The starting design, a 72-residue minibinder, was modelled against the Activator of Hsp90 ATPase homologue 1/2-like C-terminal domain-containing protein from Pseudomonadota.

Target: MKDEFGIRVDDSTVRFERVLPGPIEKAWSYLADSDKRAQWFTSGALPAKVGEPFEMTFHHADYSPHKSPPPPGYENVDREPQKMTSILLALEPPHRLAFTFGKPIADGQYSEVDIRLTPTADGKVKLTLTHSKLPDRAYALNISGGWHSHLSMLQHRAEDRVPPSIWDIWRQLQGVYDKRYD

Starting design: MYYFFFEFMDKEYFEEIAEIVEENFADDDDDDYTQAEKLLELMKEKGMGPESFYSKEAVLILLREAKEYLKQ

Predicted structure:
């Protein structure tokens, strides 16, 4: 079993690994299907063609029936969905989904998320999430708390378990990645 | 704090941060890291959330976004 904590691969890149139940088509559906992806991340149809933009809608209030306060300044995130536009970078069912993330870092340069699924010998699926082109350590720390928390929601949903509040998971991570990343 | 969702921060909360930044750092010659430490302390003094939810690095992102916002 891989450690649930992310690693800082280099100055601009973090990586997470998680082991999900098989078969790979089930795991893939949590990336490709709008309704399943919304349970841990975003709703929104993926475009058919690499290079096309698409809208992703976050549904934080709906990830768990359990309620906890969001971080200060984010109370609205639990009241209404939030939207982000991404550009599709790869769509290779059932193995790979990649897209740009968030607003441009510089001159049309975006950070990039690359999610890969690989069957394991015991019939499970290894998910590897790599987020690259991050501008510095502060961004790496911040995004790692987010991915850790969201991937925990994914793990619960893929295992047919009711997840805790994402904010409870996030709260437990304060300071954790600061100690782990140089 | 999740920069992962910075653009989703409540606008009134963010504008309060931007006001603190403008009032305290407009003529400040310190670098962003030093200013972020000062901003973190000011946020604690003003009761803008439990101290355990903020790190200097998260506040550094917030400081930089506030400075960009103030240019407009």
């Amino acid at each position: 079993m891989k450690d649930e904590f992310g690693i800082r691969v280099d100055d601009s890149t973090v990586r997470f690994e998680r082991v999900l139940p098989g078969p790979i088509e089930k795991a893939w559906s949590y990336l490709a299907d709008s309704d399943k992806r919304a349970q841990w991340f975003t709703s929104g149809a993926l475009p058919a063609k690499v290079g096309e933009p698409f809208e992703m809608t976050f549904h934080h209030a709906d990830y768990s029936p359990h309620k906890s306060p969001p971080p200060p300044g984010y109370e609205n995130v639990d009241r209404e969905p939030q939207k982000m536009t991404s550009i599709l970078l790869a769509l290779e069912p059932p193995h790979r989904l990649a897209f740009t993330f968030g607003k441009p870092i510089a001159d049309g340069q975006y950070s990039e998320v690359d999610i890969r699924l690989t069957p394991t010998a015991d019939g499970k699926v290894k998910l590897t999430l790599t987020h690259s082109k991050l501008p510095d350590r502060a961004y790496a720390l911040n995004i790692s708390g987010g991915w850790h928390s969201h991937l925990s929601m994914l793990q619960h949903r893929a295992e047919d378990r009711v997840p805790p509040s994402i904010w409870d998971i996030w709260r437990q991570l304060q300071g954790v990645y600061d100690k782990r990343y140089d | 704090m999740y920069y992962f969702f910075f653009e989703f921060m409540d606008k009134e909360y963010f504008e309060e941060i931007a006001e603190i930044v403008e009032e305290n750092f407009a003529d400040d010659d310190d670098d962003d890291y030093t200013q972020a430490e000062k901003l973190l302390e000011l946020m604690k003094e003003k009761g803008m959330g439990p101290e355990s939810f903020y790190s200097k690095e998260a506040v550094l992102i917030l400081l930089r976004e506030a400075k960009e916002y103030l240019k407009q």

Binder F8 lay against target F58, Q82 and K83, while binder D10, Y13, F53 and Y54 gathered around the target's P72–G73 loop. On the binder's third helix, E57, R64 and E65 formed salt bridges with target R137, D136 and K103, respectively. All structures and outcomes here were computed, and none was confirmed by experiment.

## Design 1

E7Q+D10Q+E57K was predicted to be very harmful, and the binder could not be placed reliably. D10 had paired with target R79, and E57 with target R137. Removing both acids and setting lysine beside an arginine plausibly cost electrostatic attraction.

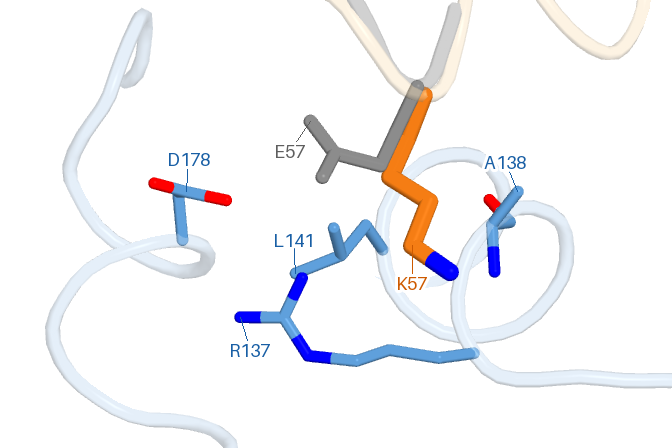
E57K is shown near target R137 and D178, with the old side chain gray, the new one orange and target residues blue. In every panel, a dashed line is a polar contact in that particular model; the discussion ignores those that don't recur across predictions.

## Design 2

Y3F+Y54Q was predicted to boost binding. The binder shifted, and F3 met target Y139. Whereas Y54 had rested on target P72, Q54 reached target N142, G145, W170 and L173, hydrogen-bonding to the W170 backbone. A slender, polar side chain may have suited that site. This became the parent sequence.

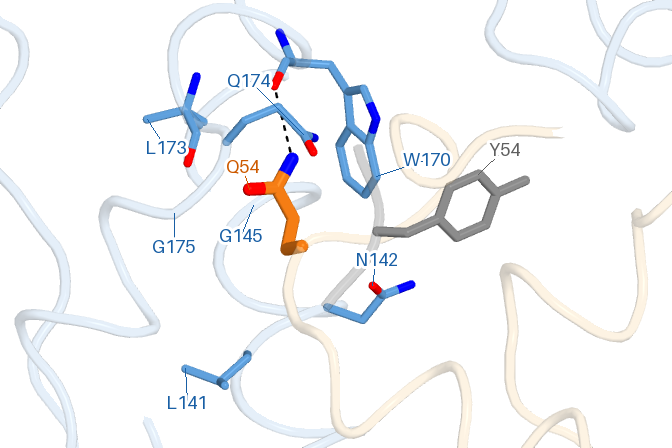
Y54Q is shown with target N142, G145, W170 and L173.

## Design 3

With F4L+S52M, predicted affinity was lower. L4 found target F101 and M52 touched target P71, Y74 and W170, but serine's hydrogen bond to the target P72 backbone disappeared. Binder E51 and F53 also lost hydrogen bonds, which may have outweighed the added nonpolar contact.

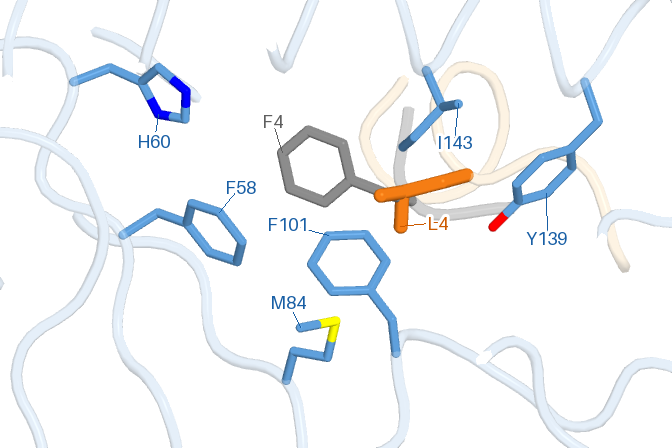
F4L is shown with target F101, Y139 and I143.

## Design 4

F5W+E7D+F8E+P50N was expected to reduce affinity sharply and gave no dependable binding arrangement. Of the replaced residues, only F8 had made substantial contact. Putting a charge where its ring had covered target F58 was a likely cause.

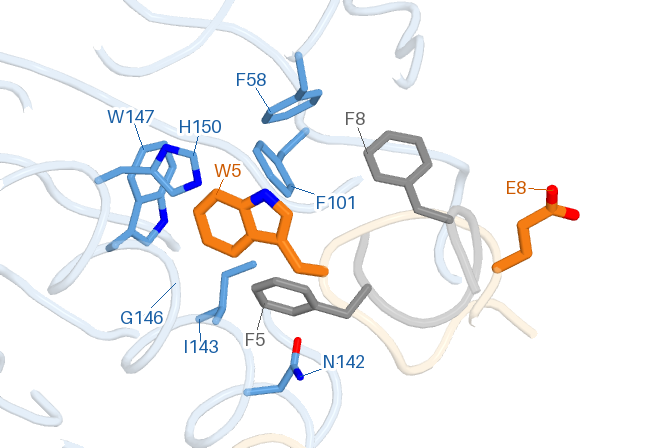
F5W+F8E is shown with target F58, F101 and W147.

## Design 5

Y2V+D10S+S52M was predicted to diminish binding. V2 lost tyrosine's contact with target K103, and S10 kept only the backbone bond to target G73. M52 again traded a hydrogen bond for nonpolar contact, so several losses could have contributed.

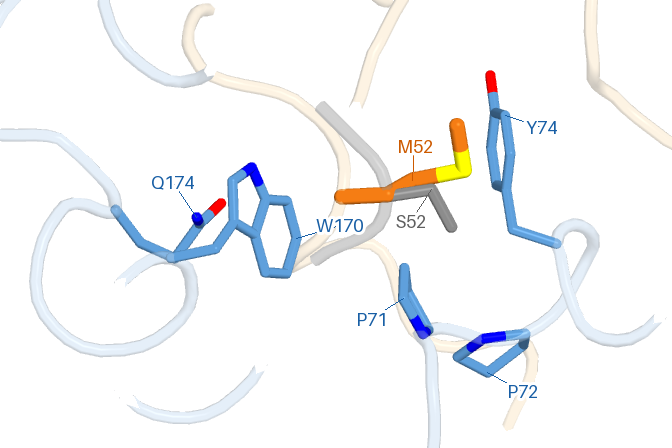
S52M is shown with target P72, Y74 and W170.

## Design 6

Y2V+S52M+A58V+L62F was expected to enhance affinity. This time V2 retained target K103, and M52 lay on target P72 with a backbone bond to target Q174. V58 pressed against target N142, which alanine had only grazed, while F62 made no lasting contact. The contrast with design 5 pointed to keeping D10, adding A58V+L62F, or both. This design became the parent sequence.

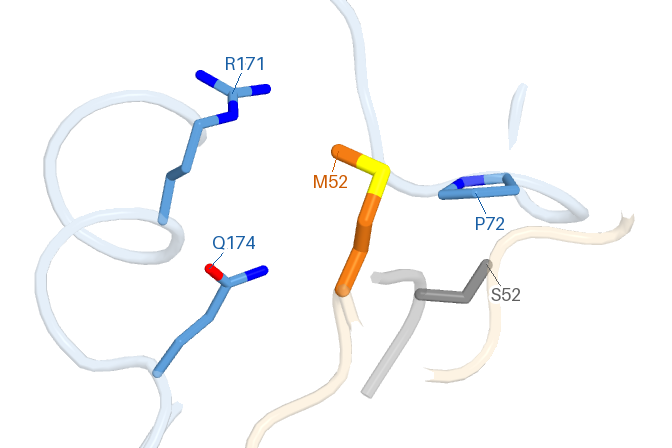
S52M is shown with target P72, R171 and Q174.

## Design 7

Predicted affinity was much lower for F4L+D10S. The binder moved, and L4 merely brushed target Y74, whereas F4 had engaged target F101, N142 and I143. S10 lost aspartate's contacts with target Y74 and N76. Loosening both attachments together may have explained the drop.

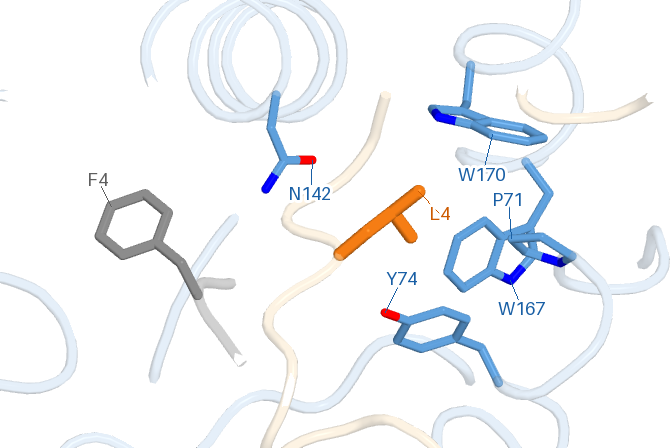
F4L is shown with target Y74, N142 and W170.

## Design 8

F4L+F5S was predicted to be harmless, without bringing a gain. L4 kept the backbone bond to target N142 and leaned on target Y74. S5 gave up target G146, but binder M1 and V2 made new contacts, perhaps compensating. The parent sequence stayed unchanged.

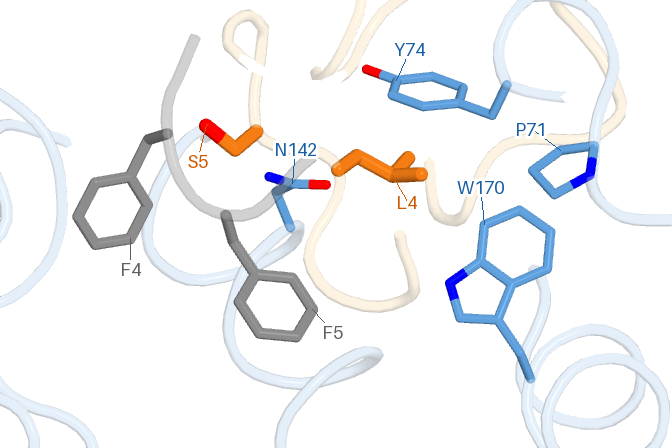
F4L+F5S is shown with target P71, Y74, N142 and W170.

## Design 9

F4R+E51K+V58P was predicted to diminish binding greatly, leaving the binder's position uncertain. Arginine put a charge where F4 had met hydrophobic target F101 and I143. Proline, which lacks a backbone amide hydrogen, may also have disrupted the binder's third helix.

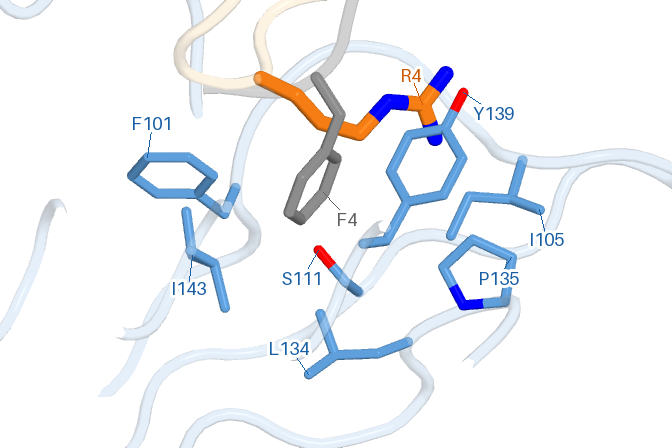
F4R is shown with target F101, Y139 and I143.

## Design 10

With F4L+E19K+L40Y, predicted affinity was higher. L4 moved from target F101 and I143 to target P71, Y74 and W170. Binder F3 settled among target F41, F58, F101, W147 and H150, a largely aromatic pocket well suited to a phenyl ring.

Neither K19 nor Y40 made steady target contact, yet F4L had not helped in its other combinations, so no single change could take the credit. All three entered the parent sequence.

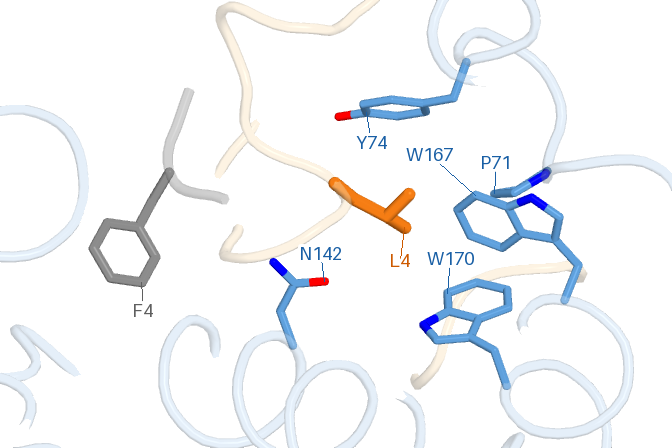
F4L is shown with target P71, Y74 and W170.

## Design 11

L4Y+F6Q+F8Q+I61Y was expected to reduce affinity severely. Q8 kept target Y74 but lost F58, Q82 and K83, again suggesting a need for phenylalanine's broad nonpolar face. The bulkier Y4 and Y61 also lost target P71 and A138, respectively.

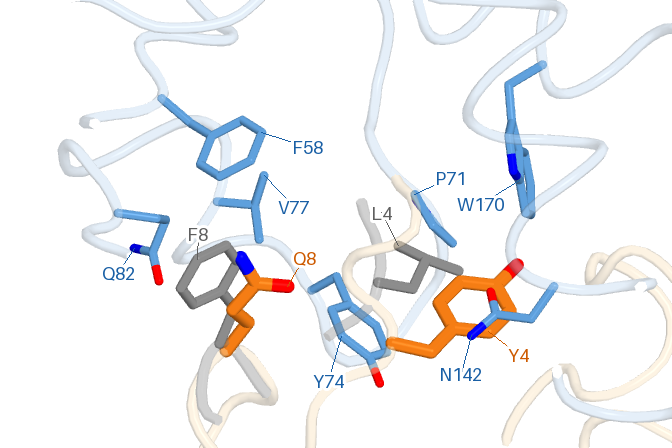
L4Y+F8Q is shown with target F58, P71, Y74 and Q82.

## Design 12

F5N+D10P+Y13E+Q54G was predicted to be highly harmful. N5 left the target surface, P10 lost the hydrogen bonds to target G73 and N76, and E13 no longer covered target P72. Lacking a side chain, G54 kept only its backbone bond to target G175.

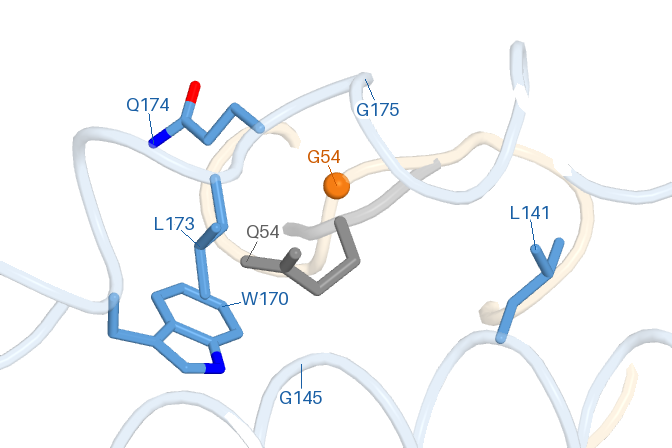
Q54G is shown with target G145, W170, L173 and G175.

## Design 13

For F3Y+L4F+D10N+Q54Y, predicted affinity fell steeply. The binder shifted and Y3 lay outside the aromatic pocket, possibly because its hydroxyl was costly to bury. F4 took over only part of that site. N10 lost target N76, and Y54 returned to target P72.

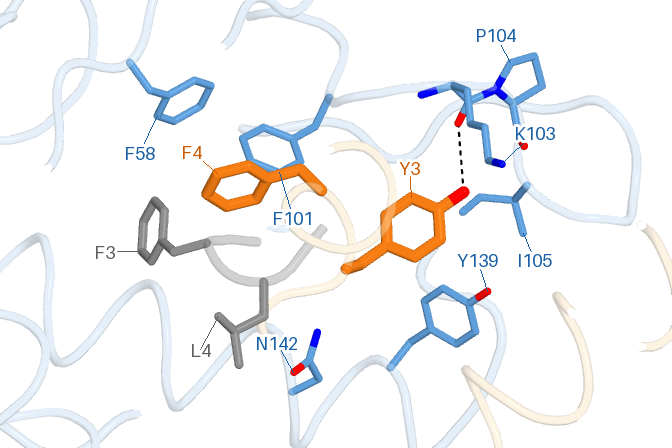
F3Y+L4F is shown with target F58, F101, K103 and Y139.

## Design 14

V2N+M9H+Q54Y+V58N was predicted to weaken binding greatly. In a shifted arrangement, Y54 again bonded to target P72 and abandoned target G145 and L173, while binder F3 lost target W147. A new hydrogen bond from N58 to target N142 apparently could not compensate.

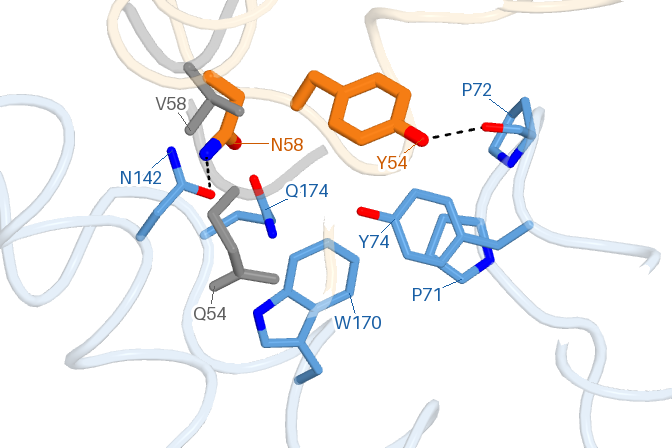
Q54Y+V58N is shown with target P72, N142 and W170.

## Design 15

F5S+T34V left predicted affinity about the same. S5 lost the ring's contacts with target M84 and F101 but preserved the backbone bond to target Y74, and V34 made no stable contact. As in design 8, the ring at position 5 seemed dispensable. The parent sequence was retained.

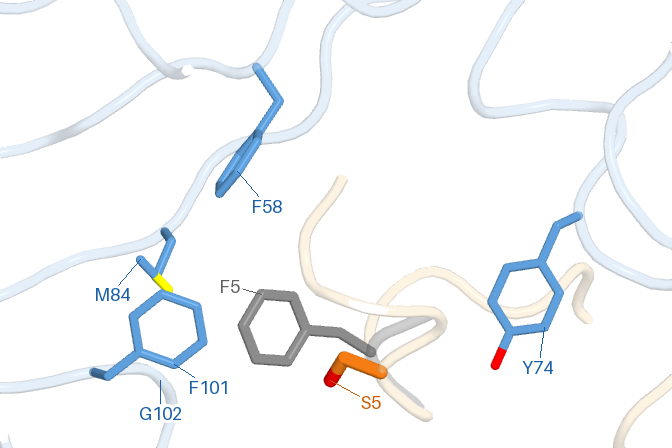
F5S is shown with target Y74, M84 and F101.

## Design 16

F3L+F8I+E51L+E65M was predicted to be very harmful and yielded no trustworthy complex. Leucine and isoleucine preserved hydrophobicity but may have fitted poorly where flat rings had sat. M65 also could not form glutamate's salt bridge with target K103.

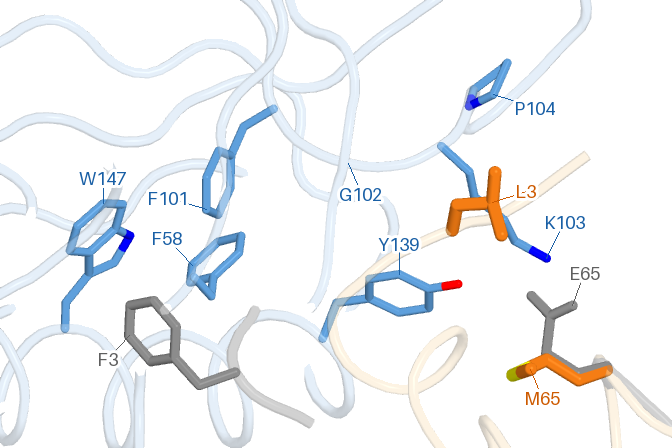
F3L+E65M is shown with target F58, F101, K103 and W147.

## Design 17

M1E+M9A+E57D+R64Q was expected to reduce affinity substantially. E1 lost methionine's contacts with target Y139, N142 and I143. The shorter D57 kept its salt bridge to target R137 but lost A138 and L141, and Q64 lacked the bridge to target D136. The binder shifted, and F3 lost several pocket contacts.

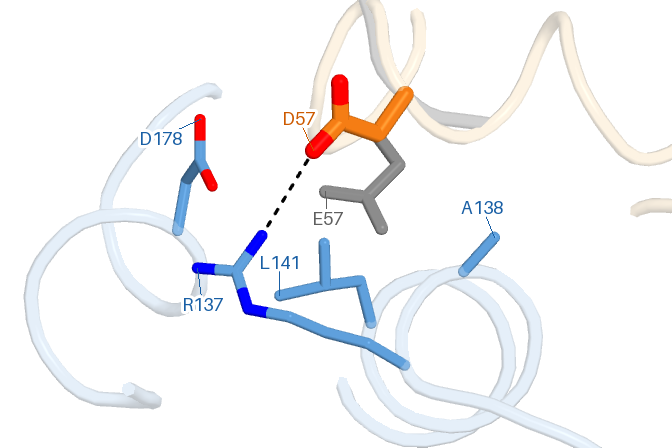
E57D is shown with target R137, A138, L141 and D178.

## What the predictions favored

Design 10 was the best overall, with predicted affinity far above the start and a confidently modelled interface. It carried Y2V+Y3F+F4L+E19K+L40Y+S52M+Y54Q+A58V+L62F.

Final design: MVFLFFEFMDKEYFEEIAKIVEENFADDDDDDYTQAEKLYELMKEKGMGPEMFQSKEVVLIFLREAKEYLKQ

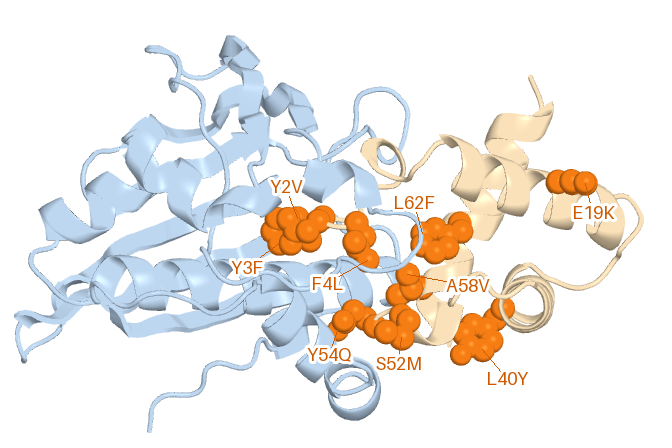
The final complex is shown with the target pale blue, the binder pale orange and changed side chains as orange spheres.

Because changes came in groups, each preference remained an inference. The predictions favored phenylalanine at binder position 3, in the aromatic pocket, and at position 8, against target F58. They also favored aspartate at 10, hydrogen-bonding near target G73 and N76, and glutamine at 54, reaching the target W170 backbone.

Nonpolar M1, L4, M52, V58 and I61 supported these binder anchors, although the outcomes with L4 and M52 depended on the accompanying changes. Binder E57, R64 and E65 supplied charges complementary to the target, while position 5 tolerated serine.

The predictions argued against replacing the rings at binder positions 3 and 8, placing charges at 1 or 4, putting tyrosine or glycine at 54, introducing proline at 10 or 58, and removing the third helix's salt bridges.